# Shaping a minibinder against UDP-N-acetylmuramoyl-L-alanyl-D-glutamate synthetase

This site poses a problem of mixed chemistry: a binder must cover a helix bearing both nonpolar and charged side chains while accommodating an acidic loop beside it. The target is UDP-N-acetylmuramoyl-L-alanyl-D-glutamate synthetase from a Clostridiaceae bacterium, and the binder is a 63-residue helical miniprotein. All structures and binding effects here are computed, not measured.

Target sequence: MDEELIFSDEENESYEKKPGEDIPAENYRDVDIVEEIRELNNVKYYFDLSGNIPENTIKALKTFKRRILLITGGDDENRSYDSLGNILAAKVKHLILIGQTSGLIEMSLMRKLVGKNQGIDIRITHCNTLKQAVDCAFLSAKPGDSVLLSPASNSVSELYNDLKDIYIRYVDAL

Starting binder: MSKKDKRFRKRLIREYEKLLKELEEKAEKLKKKGNSDEDKEQLEVVEYWIKKVKERLKELKSQ

Modelled complex:
């Protein structure tokens, strides 16, 4: 006999509140995924802390509420970048492409625009170097914009932390 | 240019050509049915992308 009316809404909350503690959602969201490097002319420049694969670039793009300028691309030609298309269409207003995978990333976006009949006005620029891409983002951004570096590809021959330091230097030089 | 780079470039050309055909088909459909301002705006966007893909193909084929 188990005639208890069980409202089995076992909401699987993935976090546990400790007694007497309030944990604001903001403290556990975006700061663990992207890092703000600089604010200049009311434009914020971010670095993706783990942006060397498409899945992590998608995660980083989801942290932004408005469409942004994205610097992306890398060297891993042997994987698909088609998973990026939807999030690029939703979150990017200026796609700034570098590296060997730039064509593959661009095609992932263009295929979504063909298939959805959406007139998304996304600017696409190809740059030869990260410095050129940072300069391009600076010239394109308007007050209130965000700029993100997230390669979506395995890095060039350098360590990912070295990429972060190089990005910081270029952003500081603006 | 290495054999790997040449093979990758040929793959890119094939994929861009497939995309171009799809874009051109979409543009033709919009021309036949589009009378709304929304349809005209979509056609302008699609024609812009067609131009960009043609430019990319020209660059890739000239390497």
């Amino acid at each position: 006999m188990d005639e208890e009316l069980i409202f089995s809404d076992e909401e699987n909350e993935s976090y546990e509140k400790k007694p007497g503690e309030d944990i604001p959602a903001e403290n556990y969201r975006d700061v663990d995924i992207v890092e703000e490097i600089r604010e200049l002319n009311n434009v914020k420049y971010y670095f993706d802390l783990s942006g060397n694969i498409p899945e992590n670039t998608i995660k980083a793009l989801k942290t932004f509420k408005r469409r942004i300028l994205l610097i992306t691309g890398g060297d891993d030609e042997n994987r698909s970048y088609d998973s990026l298309g939807n999030i690029l269409a939703a979150k990017v207003k200026h796609l700034i492409l570098i590296g060997q995978t730039s064509g593959l990333i661009e095609m992932s976006l263009m295929r979504k625009l063909v298939g959805k009949n959406q007139g998304i006005d996304i600017r696409i620029t190809h740059c030869n170097t990260l410095k050129q891409a940072v300069d391009c983002a600076f010239l394109s951004a308007k007050p209130g914009d965000s700029v993100l570096l997230s390669p979506a590809s395995n890095s060039v021959s350098e360590l990912y932390n070295d990429l972060k330091d190089i990005y910081i230097r270029y952003v500081d030089a603006l | 240019m290495s054999k790997k780079d040449k093979r990758f470039r040929k793959r890119l050309i094939r994929e861009y050509e497939k995309l171009l055909k799809e874009l051109e088909e979409k543009a033709e459909k919009l021309k036949k049915k589009g009378n709304s301002d929304e349809d005209k705006e979509q056609l302008e966007v699609v024609e812009y992308w067609i131009k960009k893909v043609k430019e990319r193909l020209k660059e890739l084929k000239s390497q």

Each candidate is built on the current lead, the best design so far, and compared with it. Replacements are always in the binder.

## F8S

F8S is flagged as probably neutral for predicted affinity. On binder helix 1, F8 rests against target E77 and L104. Serine gives up that packing and hydrogen-bonds to target D76, while the binder shifts and its R11 forms a salt bridge with D76. New polar contacts may offset the lost ring. The starting design remains the lead.

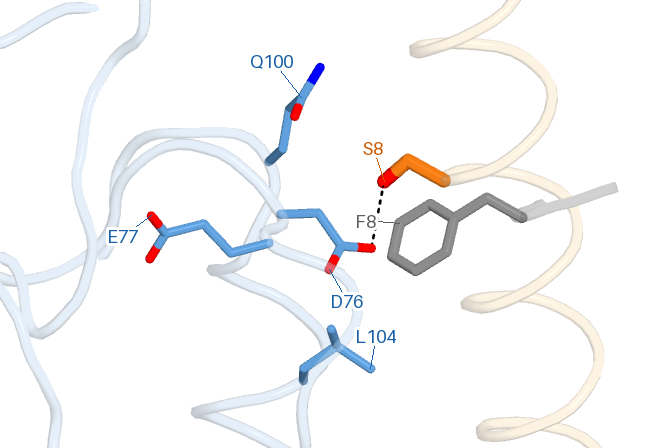
F8S is shown with target D76, E77, Q100 and L104, with the old side chain gray, the new one orange and target residues blue. In every panel, a dashed line is a polar contact in that particular model; the description keeps to bonds found in a majority of the models.

## K52V

According to the structural model, K52V increases binding to the target. K52, on helix 2, has no lasting partner, whereas valine meets target M110. Binder L19 and W49 also gain contacts with target M107 and L109, respectively. A compact nonpolar side chain plausibly suits the methionine better than a flexible, charged one. This candidate becomes the current lead.

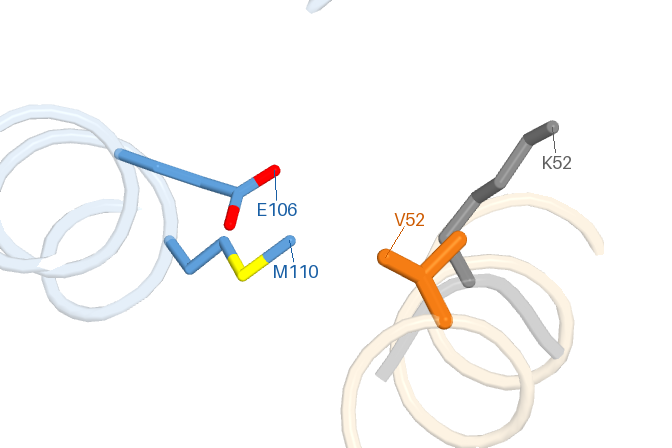
K52V is shown with target E106 and M110.

## D5E, F8M and E17K

Introduced together into helix 1, D5E, F8M and E17K are a predicted setback for binding. E5 grazes target Q100, M8 keeps the phenylalanine's contacts with target E77 and L104, and position 17 stays out of the interface. The newly gained contacts with target M107 and L109 disappear, but no single replacement can be blamed. The lead is unchanged.

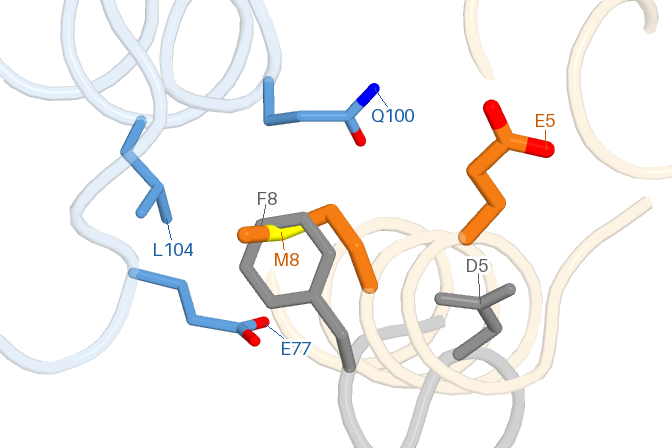
F8M and D5E are shown with target E77, Q100 and L104.

## R11E

Following R11E, predicted affinity falls sharply relative to the current lead. R11, on helix 1, donates a hydrogen bond to the backbone of target E77 and lies against target L104. Glutamate does neither, only brushing target R111 in a shifted pose. It cannot donate that bond, and the acidic loop probably repels it. R11 stays.

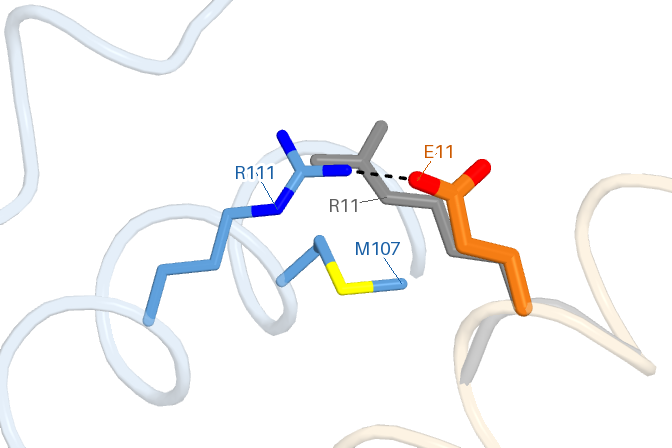
R11E is shown with target M107 and R111, with the old binder overlaid on the new pose.

## D5E, F8M and L12N

What D5E, F8M and L12N do to modelled binding is improve it. E5 again grazes target Q100, and M8 reaches target T101 as well as E77 and L104. One helical turn along, N12 trades the leucine's packing against L104 for light contacts with target Q100, G103, L104 and M107. Binder K4 and R7 now engage target D75 and E77, respectively.

Better charge pairing with the loop may explain the gain. The contrast with the earlier trio points toward L12N, but E17K is also absent, so the cause is not isolated. All three replacements enter the current lead.

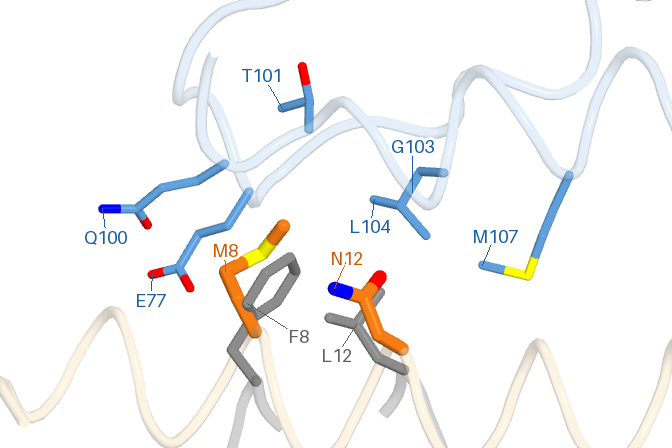
F8M and L12N are shown with target E77, Q100, T101, G103, L104 and M107.

## R11K

The R11K candidate is expected to bind more weakly than the current lead. Arginine hydrogen-bonds to the backbone of target E77 and R79 and leans on L104, while lysine only skims E77 and L104. Since the charge is preserved, the branched guanidinium group seems to matter. The replacement is dropped.

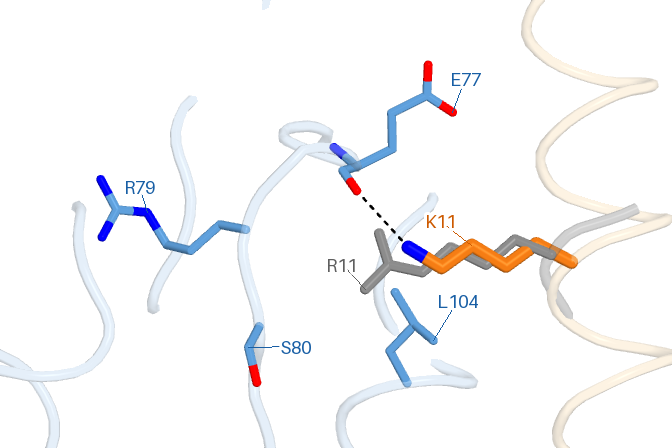
R11K is shown with target E77, R79, S80 and L104.

## M8L, Y16D and E22Q

M8L, Y16D and E22Q together are flagged for a large predicted affinity loss. In the lead's first helix, M8 contacts target E77, T101 and L104, Y16 covers target G103 and M107 and hydrogen-bonds to E106, and E22 brushes target R111. The candidate cannot be placed reliably, so its contacts are unknown. Swapping a ring for an acid near E106 is a plausible but unisolated cause. The lead stands.

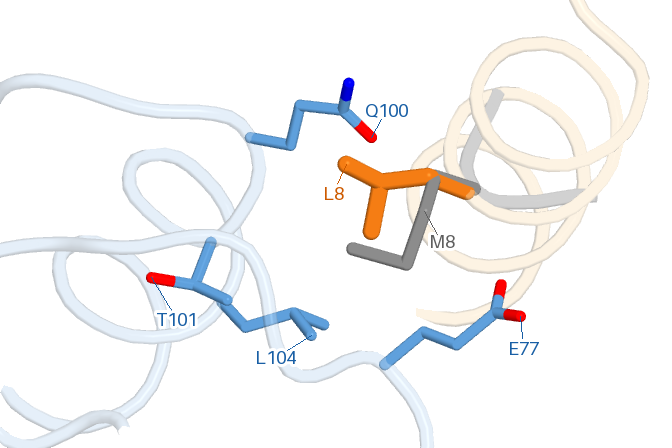
M8L is shown with target E77, Q100, T101 and L104, with the candidate overlaid on the lead's pose.

## E15L

According to the structural model, E15L greatly decreases binding. E15, midway along helix 1, lies against target M107 and forms a salt bridge with target R111. With leucine, no trustworthy bound arrangement emerges. The lost charge pair may contribute, and E15 is retained.

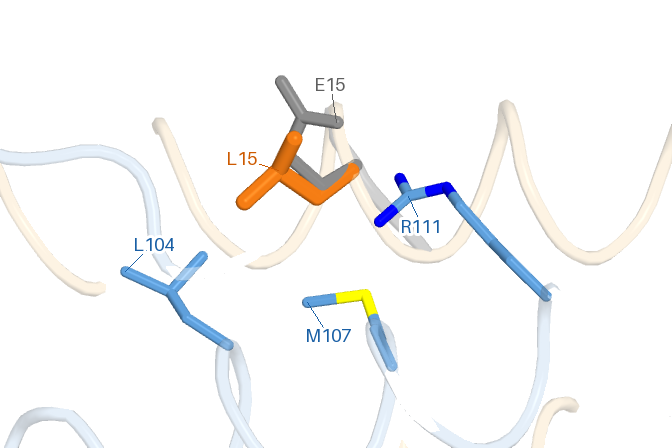
E15L is shown with target L104, M107 and R111, with the candidate overlaid on the lead's pose.

## K4Y, R7H and Q42Y

Introduced into this binder, K4Y, R7H and Q42Y are a major predicted setback. Near the start of helix 1, Y4 still touches target E77 but loses the lysine's salt bridge and backbone hydrogen bond to D75, and H7 loses the arginine's salt bridge to E77. On helix 2, Y42 exchanges a faint contact with target K116 for packing against Q118. Removing positive charge opposite the acidic loop is a likely explanation, though the replacements are not separated. None is kept.

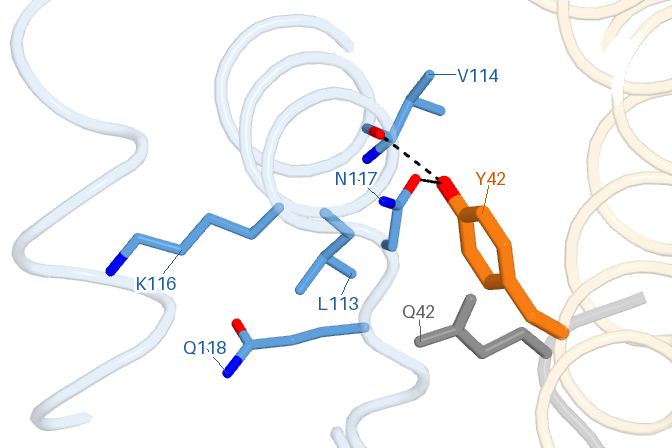
Q42Y is shown with target L113, V114, K116, N117 and Q118.

## K4W, N12R and Y16L

Following K4W, N12R and Y16L, computed affinity drops steeply. These replacements remove the lysine paired with target D75, the small amide near target G103 and the hydroxyl bonded to target E106. Lost polar bonds or crowding at position 12 could be responsible, but there is no dependable pose to check. The lead is unchanged.

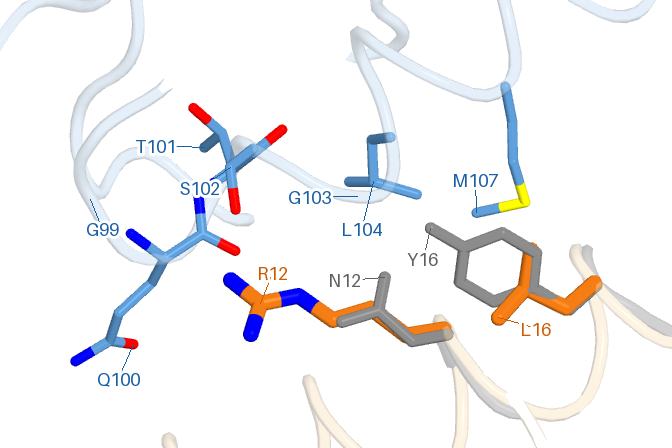
N12R and Y16L are shown with target G99 through L104 and M107, with the candidate overlaid on the lead's pose.

## E15D

What E15D does to predicted binding is reduce it greatly. Aspartate still touches target M107 but makes no salt bridge with R111, and binder K4 and R7 lose contacts with the acidic loop. Leucine lacks the charge and aspartate is one methylene shorter, so this lead appears to need both the charge and the reach of glutamate. E15 stays.

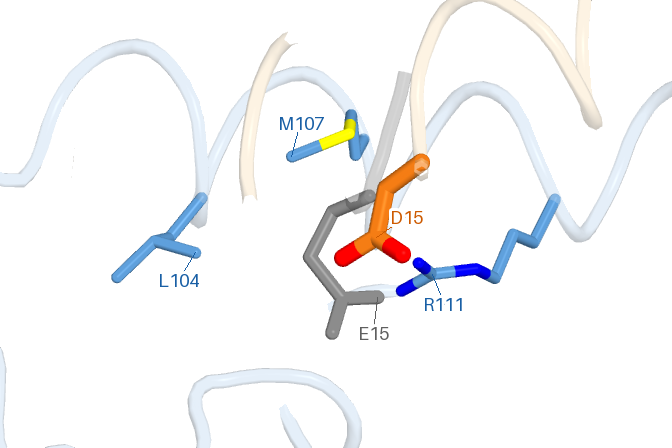
E15D is shown with target L104, M107 and R111.

## M8L

The candidate with M8L alone is expected to bind more weakly than the current lead. Leucine keeps target E77 but exchanges T101 and L104 for Q100, and binder K4 and R7 again lose loop contacts. Its branching may seat the helix less well. Serine was tolerated here in the starting design, with a shifted pose, so fit in context probably matters more than hydrophobicity. M8 is retained.

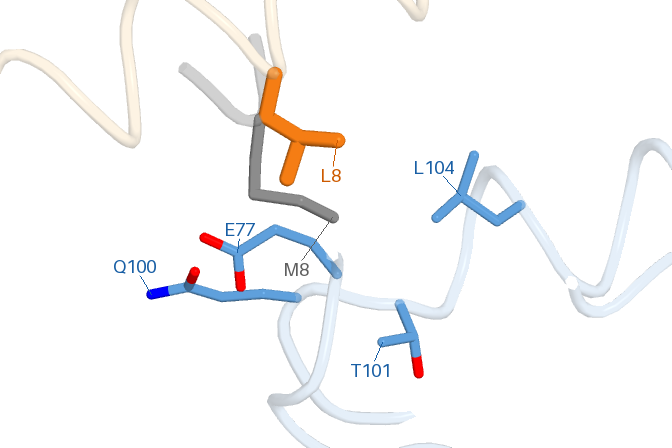
M8L is shown with target E77, Q100, T101 and L104.

## W49Y

W49Y is flagged for a large predicted affinity gain. On helix 2, both rings contact target M110 and L113, but tyrosine meets V114 where tryptophan meets I124. Binder N12 gains hydrogen bonds to the backbone of target Q100 and L104, although M8 loses L104. Binder E22 takes over the salt bridge with target R111 from E15, so that particular E15 pairing is not indispensable. The smaller ring may let both helices settle more favorably. This candidate becomes the current lead.

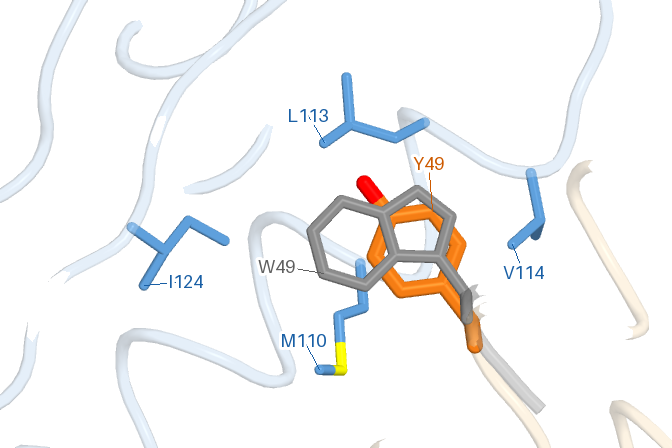
W49Y is shown with target M110, L113, V114 and I124.

## E41S, Q42H and K61E

According to the structural model, E41S, Q42H and K61E, all on helix 2, leave binding about the same. Q42 only grazes target Q118, whereas H42 rests against it and hydrogen-bonds to the backbone of target V114. Positions 41 and 61 have no stable partner before or after. The added contacts bring no evident benefit, and the lead stands.

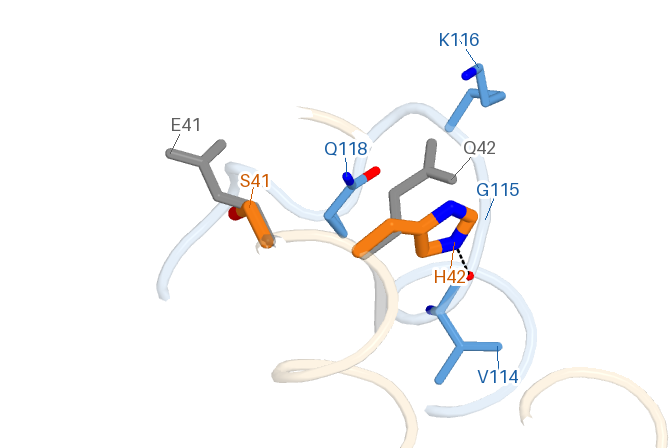
Q42H and E41S are shown with target V114, G115, K116 and Q118.

## E41S

Introduced alone, E41S is a neutral change for predicted binding. Neither side chain holds a contact with the target, which probably explains why losing the charge matters little. It is not carried forward.

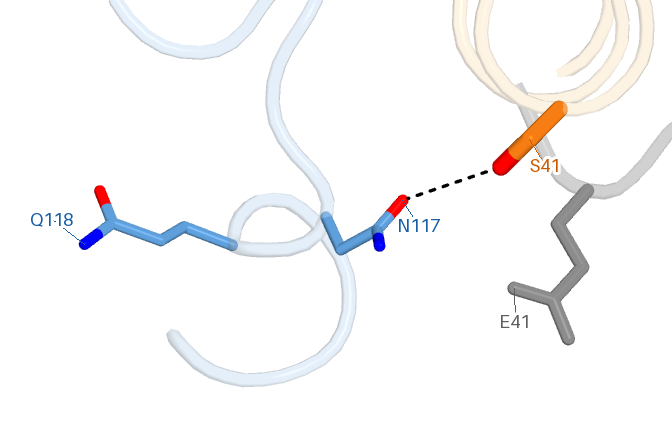
E41S is shown with target N117 and Q118.

## E17K, N35D and Q42H

Following E17K, N35D and Q42H, predicted affinity is roughly maintained. Position 17 on helix 1 and position 35 in the binder's loop remain out of contact. H42 again bonds to the backbone of target V114, and here touches K116 and Q118. Such a peripheral bond may merely replace one with water. The lead is unchanged.

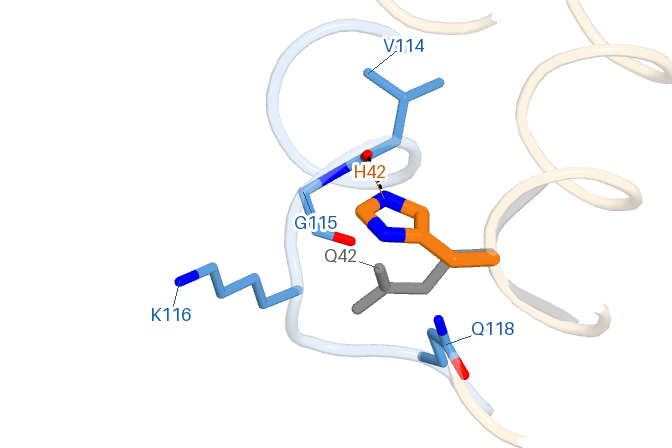
Q42H is shown with target V114, G115, K116 and Q118.

## The resulting design

The best design overall carries D5E, F8M, L12N, W49Y and K52V. It is predicted to bind far better than the starting binder, with a confidently modelled interface.

Final binder: MSKKEKRMRKRNIREYEKLLKELEEKAEKLKKKGNSDEDKEQLEVVEYYIKVVKERLKELKSQ

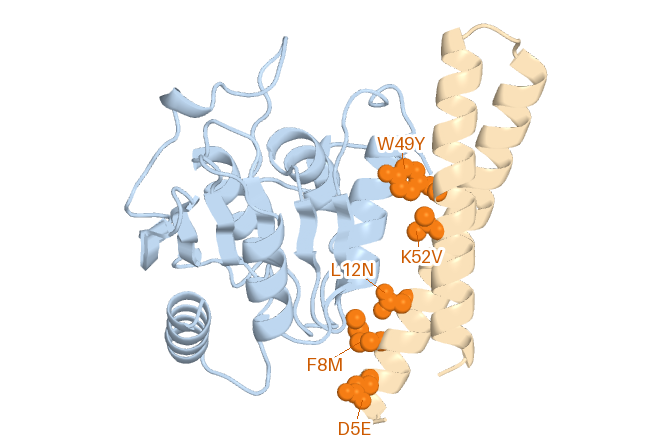
The final complex is shown with the target pale blue, the binder pale orange and side chains that differ from the start as orange spheres.

## What this target wants from a binder

Opposite the target's acidic loop, the predictions favor positive side chains at binder positions 4, 7 and 11, specifically arginine at 11 for its backbone hydrogen bonds. Along the same helix they favor methionine over leucine at 8 and full-length glutamate at 15. Binder N12, Y16 and E22 supply polar bonds, although none is tested alone.

Over target M110, L113 and V114, the predictions favor moderately sized side chains with nonpolar surfaces: tyrosine rather than tryptophan at binder position 49, and valine rather than lysine at 52. The replacements tried at 17, 35, 41, 42 and 61 show no predicted benefit. The changes to avoid are replacing R11, shortening E15 or making it nonpolar and, on the less direct evidence of combined replacements, removing Y16 or the charges of K4 and R7.